User: The target is a DUF393 domain-containing protein from unclassified Candidatus Xiphinematobacter.

Target sequence: MSTSLTILPYPLLIFDGDCRFCQRQVLRWRRVTGDRVFYIPYQSIIVDREYLGVSRQEFESSIQLLESKRKHRRQGADAVLHALACGDRIWRGFATLYDRCPAFASASELLYRVVARARGVLL

Starting nanobody, numbered sequentially: QVQLVESGGGLVQAGGSLKVSCAASGRSFSDLYMAWFRQAPGKEREFVSGIYNERYKNYADSVKGRFTISRDNTKNTVSLQMDSLKPEDTAVYYCAAKFFFYLYDAYSLDNYYWGQGTQVTVSS

In silico complex, binder last:
Amino acid sequence: MSTSLTILPYPLLIFDGDCRFCQRQVLRWRRVTGDRVFYIPYQSIIVDREYLGVSRQEFESSIQLLESKRKHRRQGADAVLHALACGDRIWRGFATLYDRCPAFASASELLYRVVARARGVLL
Amino acid sequence: QVQLVESGGGLVQAGGSLKVSCAASGRSFSDLYMAWFRQAPGKEREFVSGIYNERYKNYADSVKGRFTISRDNTKNTVSLQMDSLKPEDTAVYYCAAKFFFYLYDAYSLDNYYWGQGTQVTVSS
Repeated sequence: MSTSLTILPYPLLIFDGDCRFCQRQVLRWRRVTGDRVFYIPYQSIIVDREYLGVSRQEFESSIQLLESKRKHRRQGADAVLHALACGDRIWRGFATLYDRCPAFASASELLYRVVARARGVLL
Repeated sequence: QVQLVESGGGLVQAGGSLKVSCAASGRSFSDLYMAWFRQAPGKEREFVSGIYNERYKNYADSVKGRFTISRDNTKNTVSLQMDSLKPEDTAVYYCAAKFFFYLYDAYSLDNYYWGQGTQVTVSS
């Protein structure tokens, strides 16, 4: 039985559970956030994907962060920084910088895409 | 790489209560989804309850309202408090664990590490 988004704790970080690179990164991020962020593979919420309006390809290509039941969704570097911000004030500073500085946001997303593209090589 | 040891099984009269516990050794207890399965003679092993954290717990319909799962990450233990026990709850109860990134298949036996089991017997 798949897990419903309506019963999950928030904020919710959704990742590709079959991606070994993603598995390693999420393990590291959990050390920063503890239980302040709930981590779940997108495969666990397959029924609720239509509710989110997010394709399987989008889940496979980027990390998603759902901050509330109202479907406020962040993805990519935006998702990672705001998840880590829940666990540590230094990361909160970076998340604030992301929100206020378009240059920093663009650089962060570029780095995210580079790392995501290289993950097959970095395995 | 994960070792699980159950304790607390035994014999109890119908309507009684029993608590089973599972001690985990090995790496990264906080990364594990912890679960209890049970197997009665002649039946398939079935899911009873699981816990990721205090905000995400699962129960089989047959035990909802009677069983309570909890975990203690400082002691690396998971416990199942079983109240209002019935003779049909008689089974070997197995502690099981899998990494949270396999949660999409929490009711399947795949990717679980298993304990040896502890016998719970509920007499009429």

All structures and binding outcomes here are computed, with no experiment behind them.

The first trial is Tyr102Trp/Leu103Gln/Tyr104Leu, in the binder's CDR3 loop. Tyr102 grazes target Gln23 and Leu103 rests on target Pro41, while Tyr104 hydrogen-bonds to target Asp18 and lies against Pro41, Gln43 and Ser44. Is the variant predicted to bind less well than the starting design?

Advisor: Yes, much weaker binding is predicted, with no reliable pose. Leucine cannot supply tyrosine's hydroxyl to target Asp18, a plausible cause, though the replacements are not separated. The starting design remains the template.

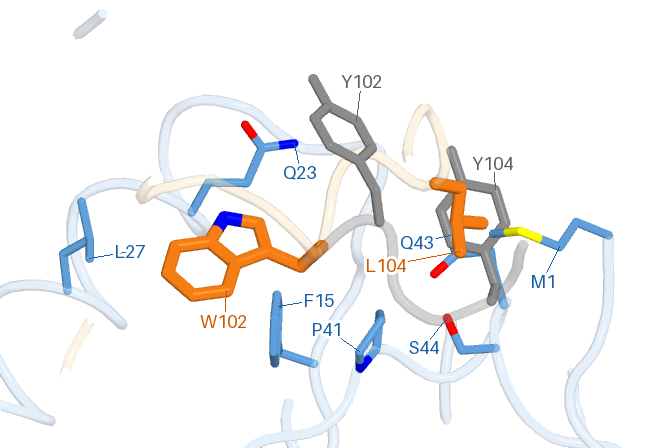
Tyr102Trp/Tyr104Leu near target Gln23 and Pro41, with old side chains gray, new ones orange and target residues blue. Throughout, dashed lines are the polar contacts of just the one model drawn; the description keeps to bonds found in a majority of the models.

User: Next is Tyr52Lys/Phe100Ile/Phe101Leu. Tyr52, in CDR2, touches target Phe38 and hydrogen-bonds to Arg30 and the Tyr39 backbone. Phe100 contacts target Phe15, Val26, Leu27, Arg30 and Tyr39; Phe101 contacts Phe15, Gln23 and Leu27. Is the predicted effect on affinity positive, negative or null?

Advisor: Strongly negative, by prediction, and no dependable pose emerges. Lysine may repel target Arg30, and the smaller side chains may cover the hydrophobic patch less fully.

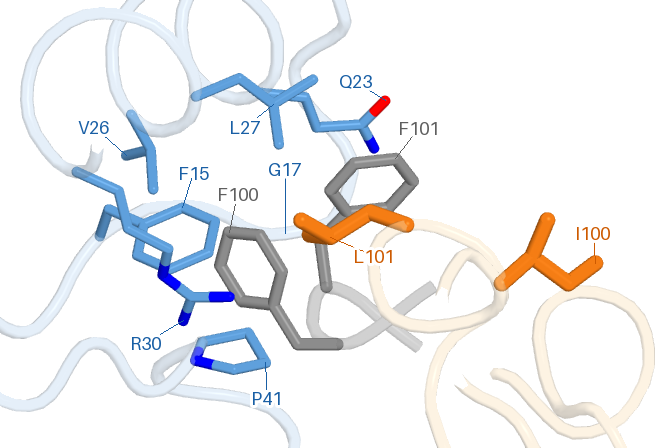
Phe100Ile/Phe101Leu beside target Phe15, Val26 and Leu27.

User: In Asn53Arg/Tyr104Asn/Tyr107Ala, CDR2's Asn53 skims target Asp35 and Phe38, Tyr104 bonds to target Asp18, and CDR3's Tyr107 leans on target Met1. Is this variant going to bind worse?

Advisor: Yes, far worse in the prediction, which cannot place it confidently. Asparagine is polar, but probably too short to replace Tyr104's reach and ring surface.

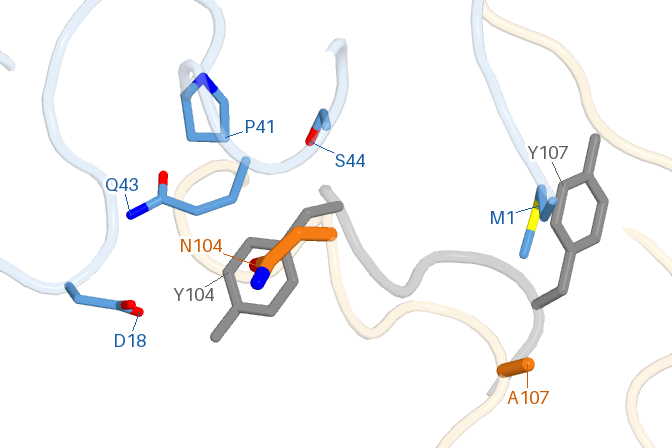
Tyr104Asn/Tyr107Ala with target Met1, Asp18 and Pro41.

User: Asn58Val/Phe100Leu/Leu109Asp changes Phe100 on the hydrophobic patch, plus a CDR2 and a CDR3 residue without lasting target contact. What happens to binding?

Advisor: It is predicted to go up a lot, and this variant becomes the template. Leu100 retains only target Phe15 and Arg30, while Val58 and Asp109 make no stable contact. Elsewhere, binder Arg55 and Tyr104 gain hydrogen bonds to the backbones of target Asp35 and Gly17, respectively, and Leu103's backbone bonds to target Ser44. The loops may settle better, but the replaced residues' own contacts do not explain the gain.

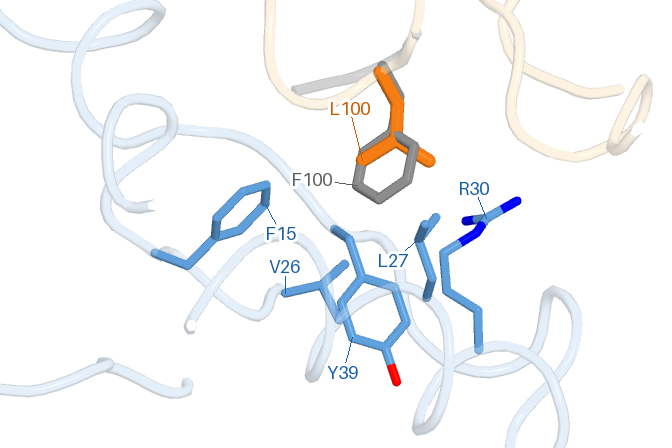
Phe100Leu among target Phe15, Val26, Leu27, Arg30 and Tyr39.

User: Now Asn53Thr/Arg55Lys/Leu100Glu. Asn53 touches target Asp35, and CDR2's Arg55 rests on target Pro9 while bonding to the Tyr10 and Asp35 backbones. Leu100 meets target Phe15 and Arg30. Is binding impaired?

Advisor: Yes, predicted binding is severely impaired, without a credible pose. Burying glutamate against target Phe15 is probably costly despite Arg30 nearby, and lysine lacks arginine's forked hydrogen-bonding tip.

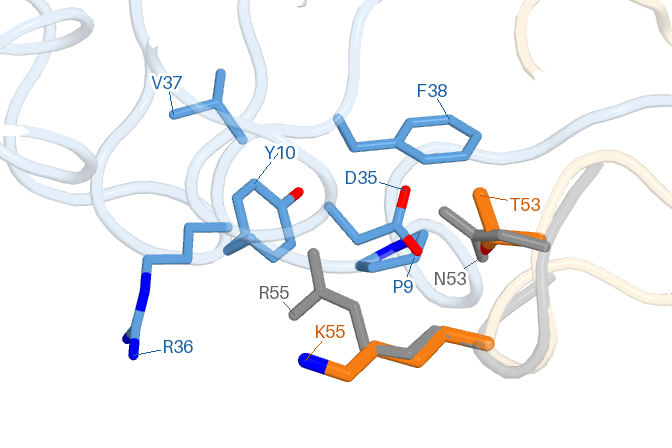
Asn53Thr/Arg55Lys overlaid on the template's pose, near target Pro9, Tyr10 and Asp35.

User: Leu100Phe/Asp105Asn/Ala106Pro alters the same leucine and two CDR3 residues that do not consistently reach the target. Would one expect it to bind less well than the template?

Advisor: No; better binding is expected, and it becomes the template. Phe100 regains target Val26, Leu27 and Tyr39, Asn105 meets target Ile45, and Pro106 lies against Ile45 and Ile46. A fuller ring, one less charge beside the isoleucines and a stiffer loop could each contribute.

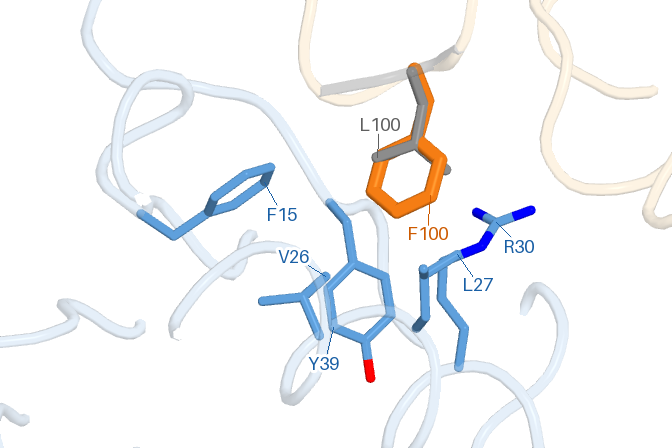
Leu100Phe beside target Phe15, Val26, Leu27, Arg30 and Tyr39.

User: Consider Tyr52Lys/Phe100Leu/Tyr107Ile. Tyr52 bonds to target Arg30, Phe100 covers the patch, and Tyr107 now contacts target Thr3 and Ile45 and bonds to the Ser4 backbone. Which way does predicted affinity move?

Advisor: Sharply down, as modelled, with no trustworthy pose. An earlier template accommodated Leu100, so the lost tyrosines are the likelier causes.

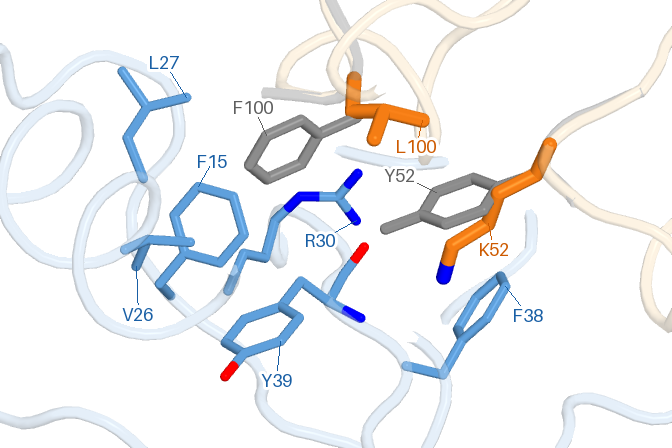
Tyr52Lys/Phe100Leu overlaid on the template's pose, near target Phe15, Arg30 and Phe38.

User: Tyr52Lys/Tyr56Ser/Tyr59Glu is all in CDR2. Tyr52 adjoins target Arg30, Tyr56 nestles against target Thr6, Leu8, Phe38 and Ile46, and Tyr59 brushes target Ser4. Will it bind worse?

Advisor: Yes, much worse by prediction, and its placement is uncertain. Serine would leave Tyr56's largely nonpolar site unfilled, although Lys52 could again be responsible.

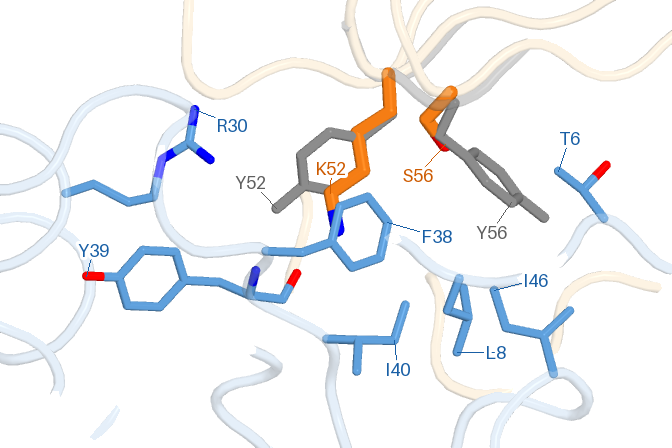
Tyr52Lys/Tyr56Ser overlaid on the template's pose, near target Leu8, Arg30 and Phe38.

User: With Tyr52Arg/Asn53Ser/Leu103Val, Tyr52 starts beside target Arg30 and Asn53 against target Asp35. Leu103 touches target Ile40, its backbone bonding to Ser44. What happens to binding?

Advisor: It is expected to fall steeply. Arg52 keeps target Phe38 and the Tyr39 backbone bond, but puts positive charge beside Arg30, suggesting repulsion that would also fit the lysine variants. Ser53 and Val103 make only glancing contact. Binder Tyr56 loses target Ile46, Tyr102 its hydrogen bond to target Gln23, and Tyr104 its backbone bond to target Ile45.

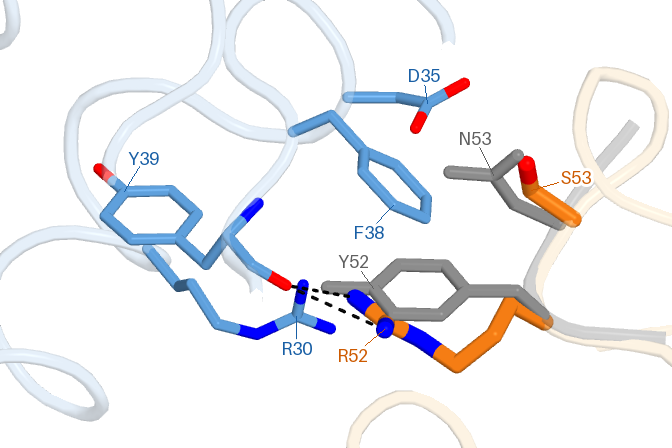
Tyr52Arg/Asn53Ser with target Arg30, Asp35 and Phe38.

User: Then comes Tyr102Arg/Tyr104Ser/Pro106Tyr. Tyr102 bonds to target Gln23, Tyr104 to target Gly17, Asp18 and Ile45, and Pro106 sits on target Ile45 and Ile46. Does binding suffer?

Advisor: Yes, heavily, according to the prediction, which finds no convincing pose. Serine keeps a hydroxyl but probably cannot carry it as far as Tyr104 does, and removing proline may loosen the loop.

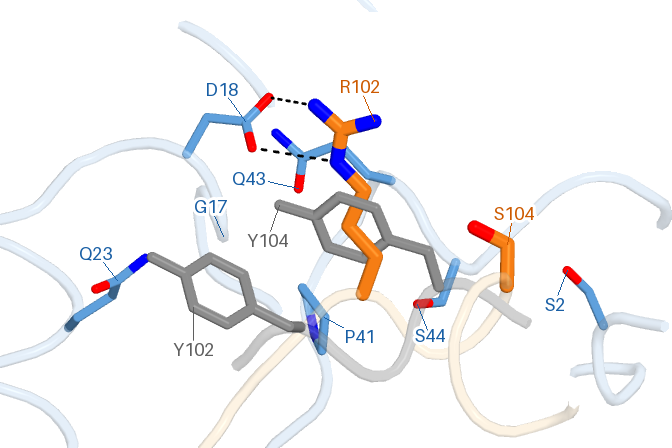
Tyr102Arg/Tyr104Ser near target Gly17, Asp18 and Gln23.

User: Leu103Phe/Tyr104Ile/Tyr107His replaces the residues lying on target Ile40, Pro41 and Thr3, respectively. Is weaker binding predicted?

Advisor: Yes, far weaker binding is predicted. Ile104 makes just a backbone bond to target Ser44, Phe103 grazes target Pro41 and Ser44, and His107 brushes target Met1. Binder Tyr56, Tyr102 and Asn105 also lose target Ile46, Gln23 and Ile45, respectively. Hydrophobic bulk apparently cannot substitute for Tyr104's ring and hydroxyl, though its neighbors change too.

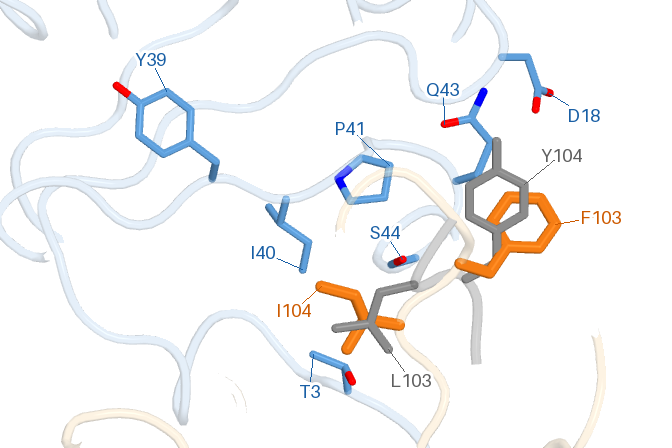
Leu103Phe/Tyr104Ile near target Asp18, Ile40, Pro41 and Ser44.

User: In Asn53Trp/Arg55Leu/Lys57Arg, Asn53 touches target Asp35, Arg55 bonds to the target's Tyr10 and Asp35 backbones, and CDR2's Lys57 skims target Thr6. Is the effect positive, negative or null?

Advisor: Negative in the prediction, though milder than the earlier losses. Trp53 lies on target Phe38 and Tyr39, Leu55 meets Phe38, and Arg57 finds no lasting partner. Binder Tyr104 gains packing against target Asp18, but Tyr52 and Tyr56 lose target Phe38, and Leu103 loses target Ile40. The newcomers may displace the tyrosines while sacrificing arginine's hydrogen bonds.

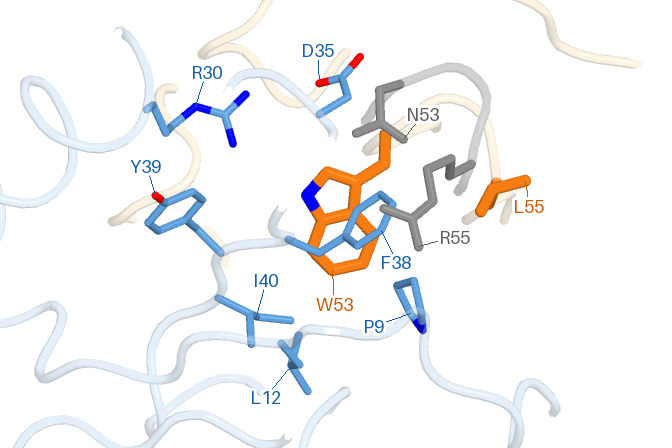
Asn53Trp/Arg55Leu near target Pro9, Asp35, Phe38 and Tyr39.

User: What about Tyr33Phe/Phe101Pro/Tyr102Asn? CDR1's Tyr33 has no regular target contact, Phe101 covers target Phe15, Gln23 and Leu27, and Tyr102 bonds to Gln23. Is it going to bind worse?

Advisor: Yes, far worse in the model, with no settled pose. Proline removes the aromatic surface and may distort CDR3.

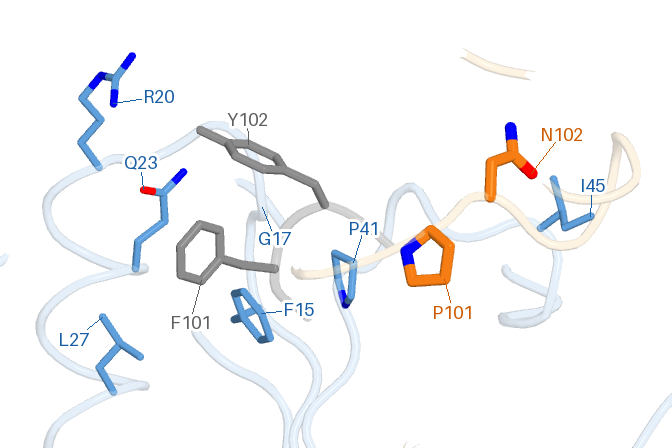
Phe101Pro/Tyr102Asn overlaid on the template's pose, near target Phe15, Gln23 and Leu27.

User: Lys57His/Phe101Ser/Leu103Tyr changes the light contact with target Thr6, the ring on target Phe15 and the leucine on target Ile40. What becomes of binding?

Advisor: It is predicted to drop greatly, and no pose is reliable. Serine would leave the hydrophobic patch partly bare, while tyrosine may crowd Leu103's site.

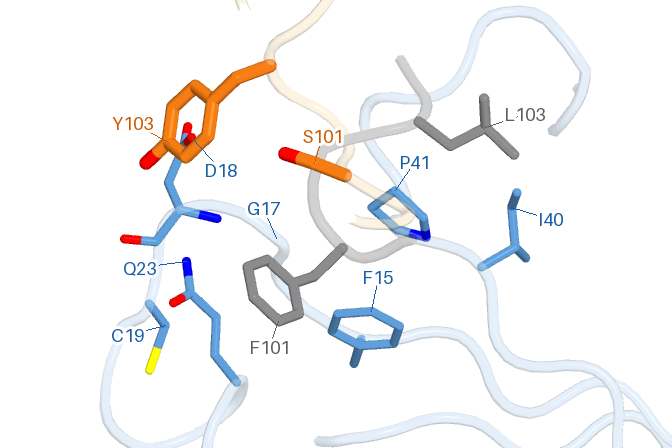
Phe101Ser/Leu103Tyr overlaid on the template's pose, near target Phe15, Ile40 and Pro41.

User: In Arg55Lys/Tyr56Arg/Phe101Tyr, Arg55 bonds to the target backbone, Tyr56 sits against target Leu8 and Phe38, and Phe101 against target Phe15 and Leu27. Is binding impaired?

Advisor: Yes, predicted binding is badly impaired, with no confident placement. Arg56 would bring charge to a nonpolar surface. The conservative replacements at 55 and 101 may also matter, but cannot be judged separately.

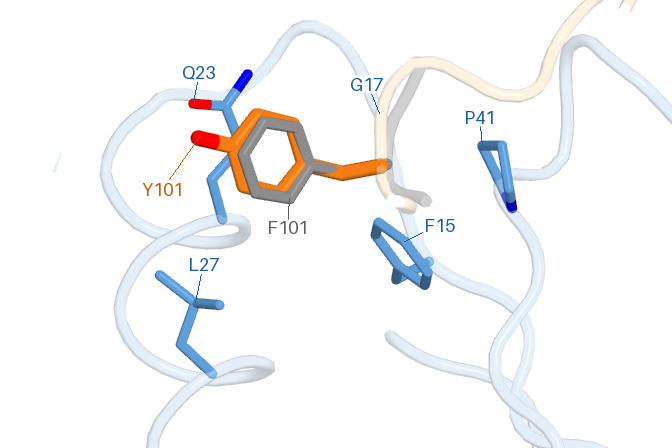
Phe101Tyr beside target Phe15, Gln23 and Leu27.

User: Take Asp31Arg/Tyr56Ile/Val58Gln. CDR1's Asp31 touches target Leu27 and forms salt bridges with Arg30 and Arg31. Tyr56 lies on target Leu8 and Phe38, and Val58 grazes target Ser4 and Thr6. Is weaker binding expected?

Advisor: Yes, much weaker binding is expected, without a dependable pose. Reversing Asp31's charge probably turns attraction into repulsion, and isoleucine lacks Tyr56's flat face.

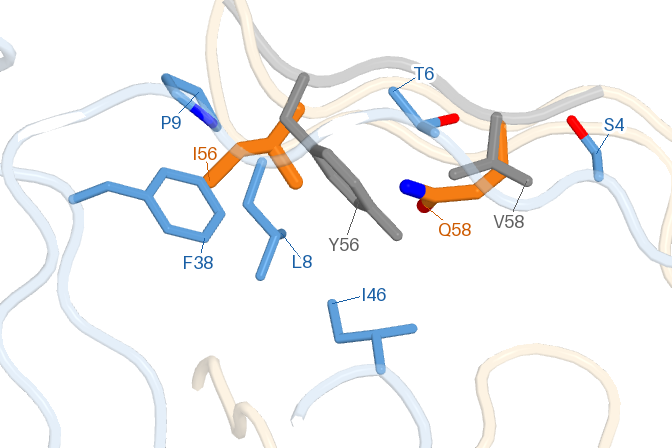
Tyr56Ile/Val58Gln overlaid on the template's pose, near target Thr6, Leu8 and Phe38.

User: Which design is best overall?

Advisor: The template from the sixth trial, which differs from the start by Asn58Val/Asp105Asn/Ala106Pro/Leu109Asp. It has a confidently modelled interface and far better predicted binding than the start.

Its sequence is: QVQLVESGGGLVQAGGSLKVSCAASGRSFSDLYMAWFRQAPGKEREFVSGIYNERYKVYADSVKGRFTISRDNTKNTVSLQMDSLKPEDTAVYYCAAKFFFYLYNPYSDDNYYWGQGTQVTVSS

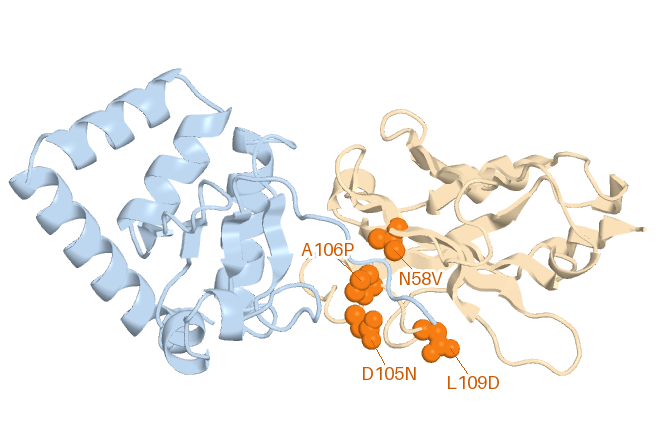
The whole final complex, target pale blue and binder pale orange, with side chains that differ from the start as orange spheres.

User: What does this target want from a binder?

Advisor: The predictions favor hydrophobic side chains at binder positions 100 and 101, over target Phe15 and Leu27. The best design has phenylalanine at both, though leucine is tolerated at 100. They favor Tyr104 reaching target Gly17 and Asp18, with Leu103 beside it, and Asn105, Pro106 and Tyr107 around target Ile45. In the other loops they favor Tyr52 and Tyr56 on target Phe38, Arg55 bonding to the target backbone, and acidic Asp31 facing target Arg30 and Arg31. Val58 and Asp109 accompany the large gain for reasons that remain unclear.

Because replacements always come in groups, each preference is an inference. Still, the predictions argue against positive charge at binder positions 31 and 52, charged or small side chains on the nonpolar patches, and giving up the ring and hydroxyl of Tyr104.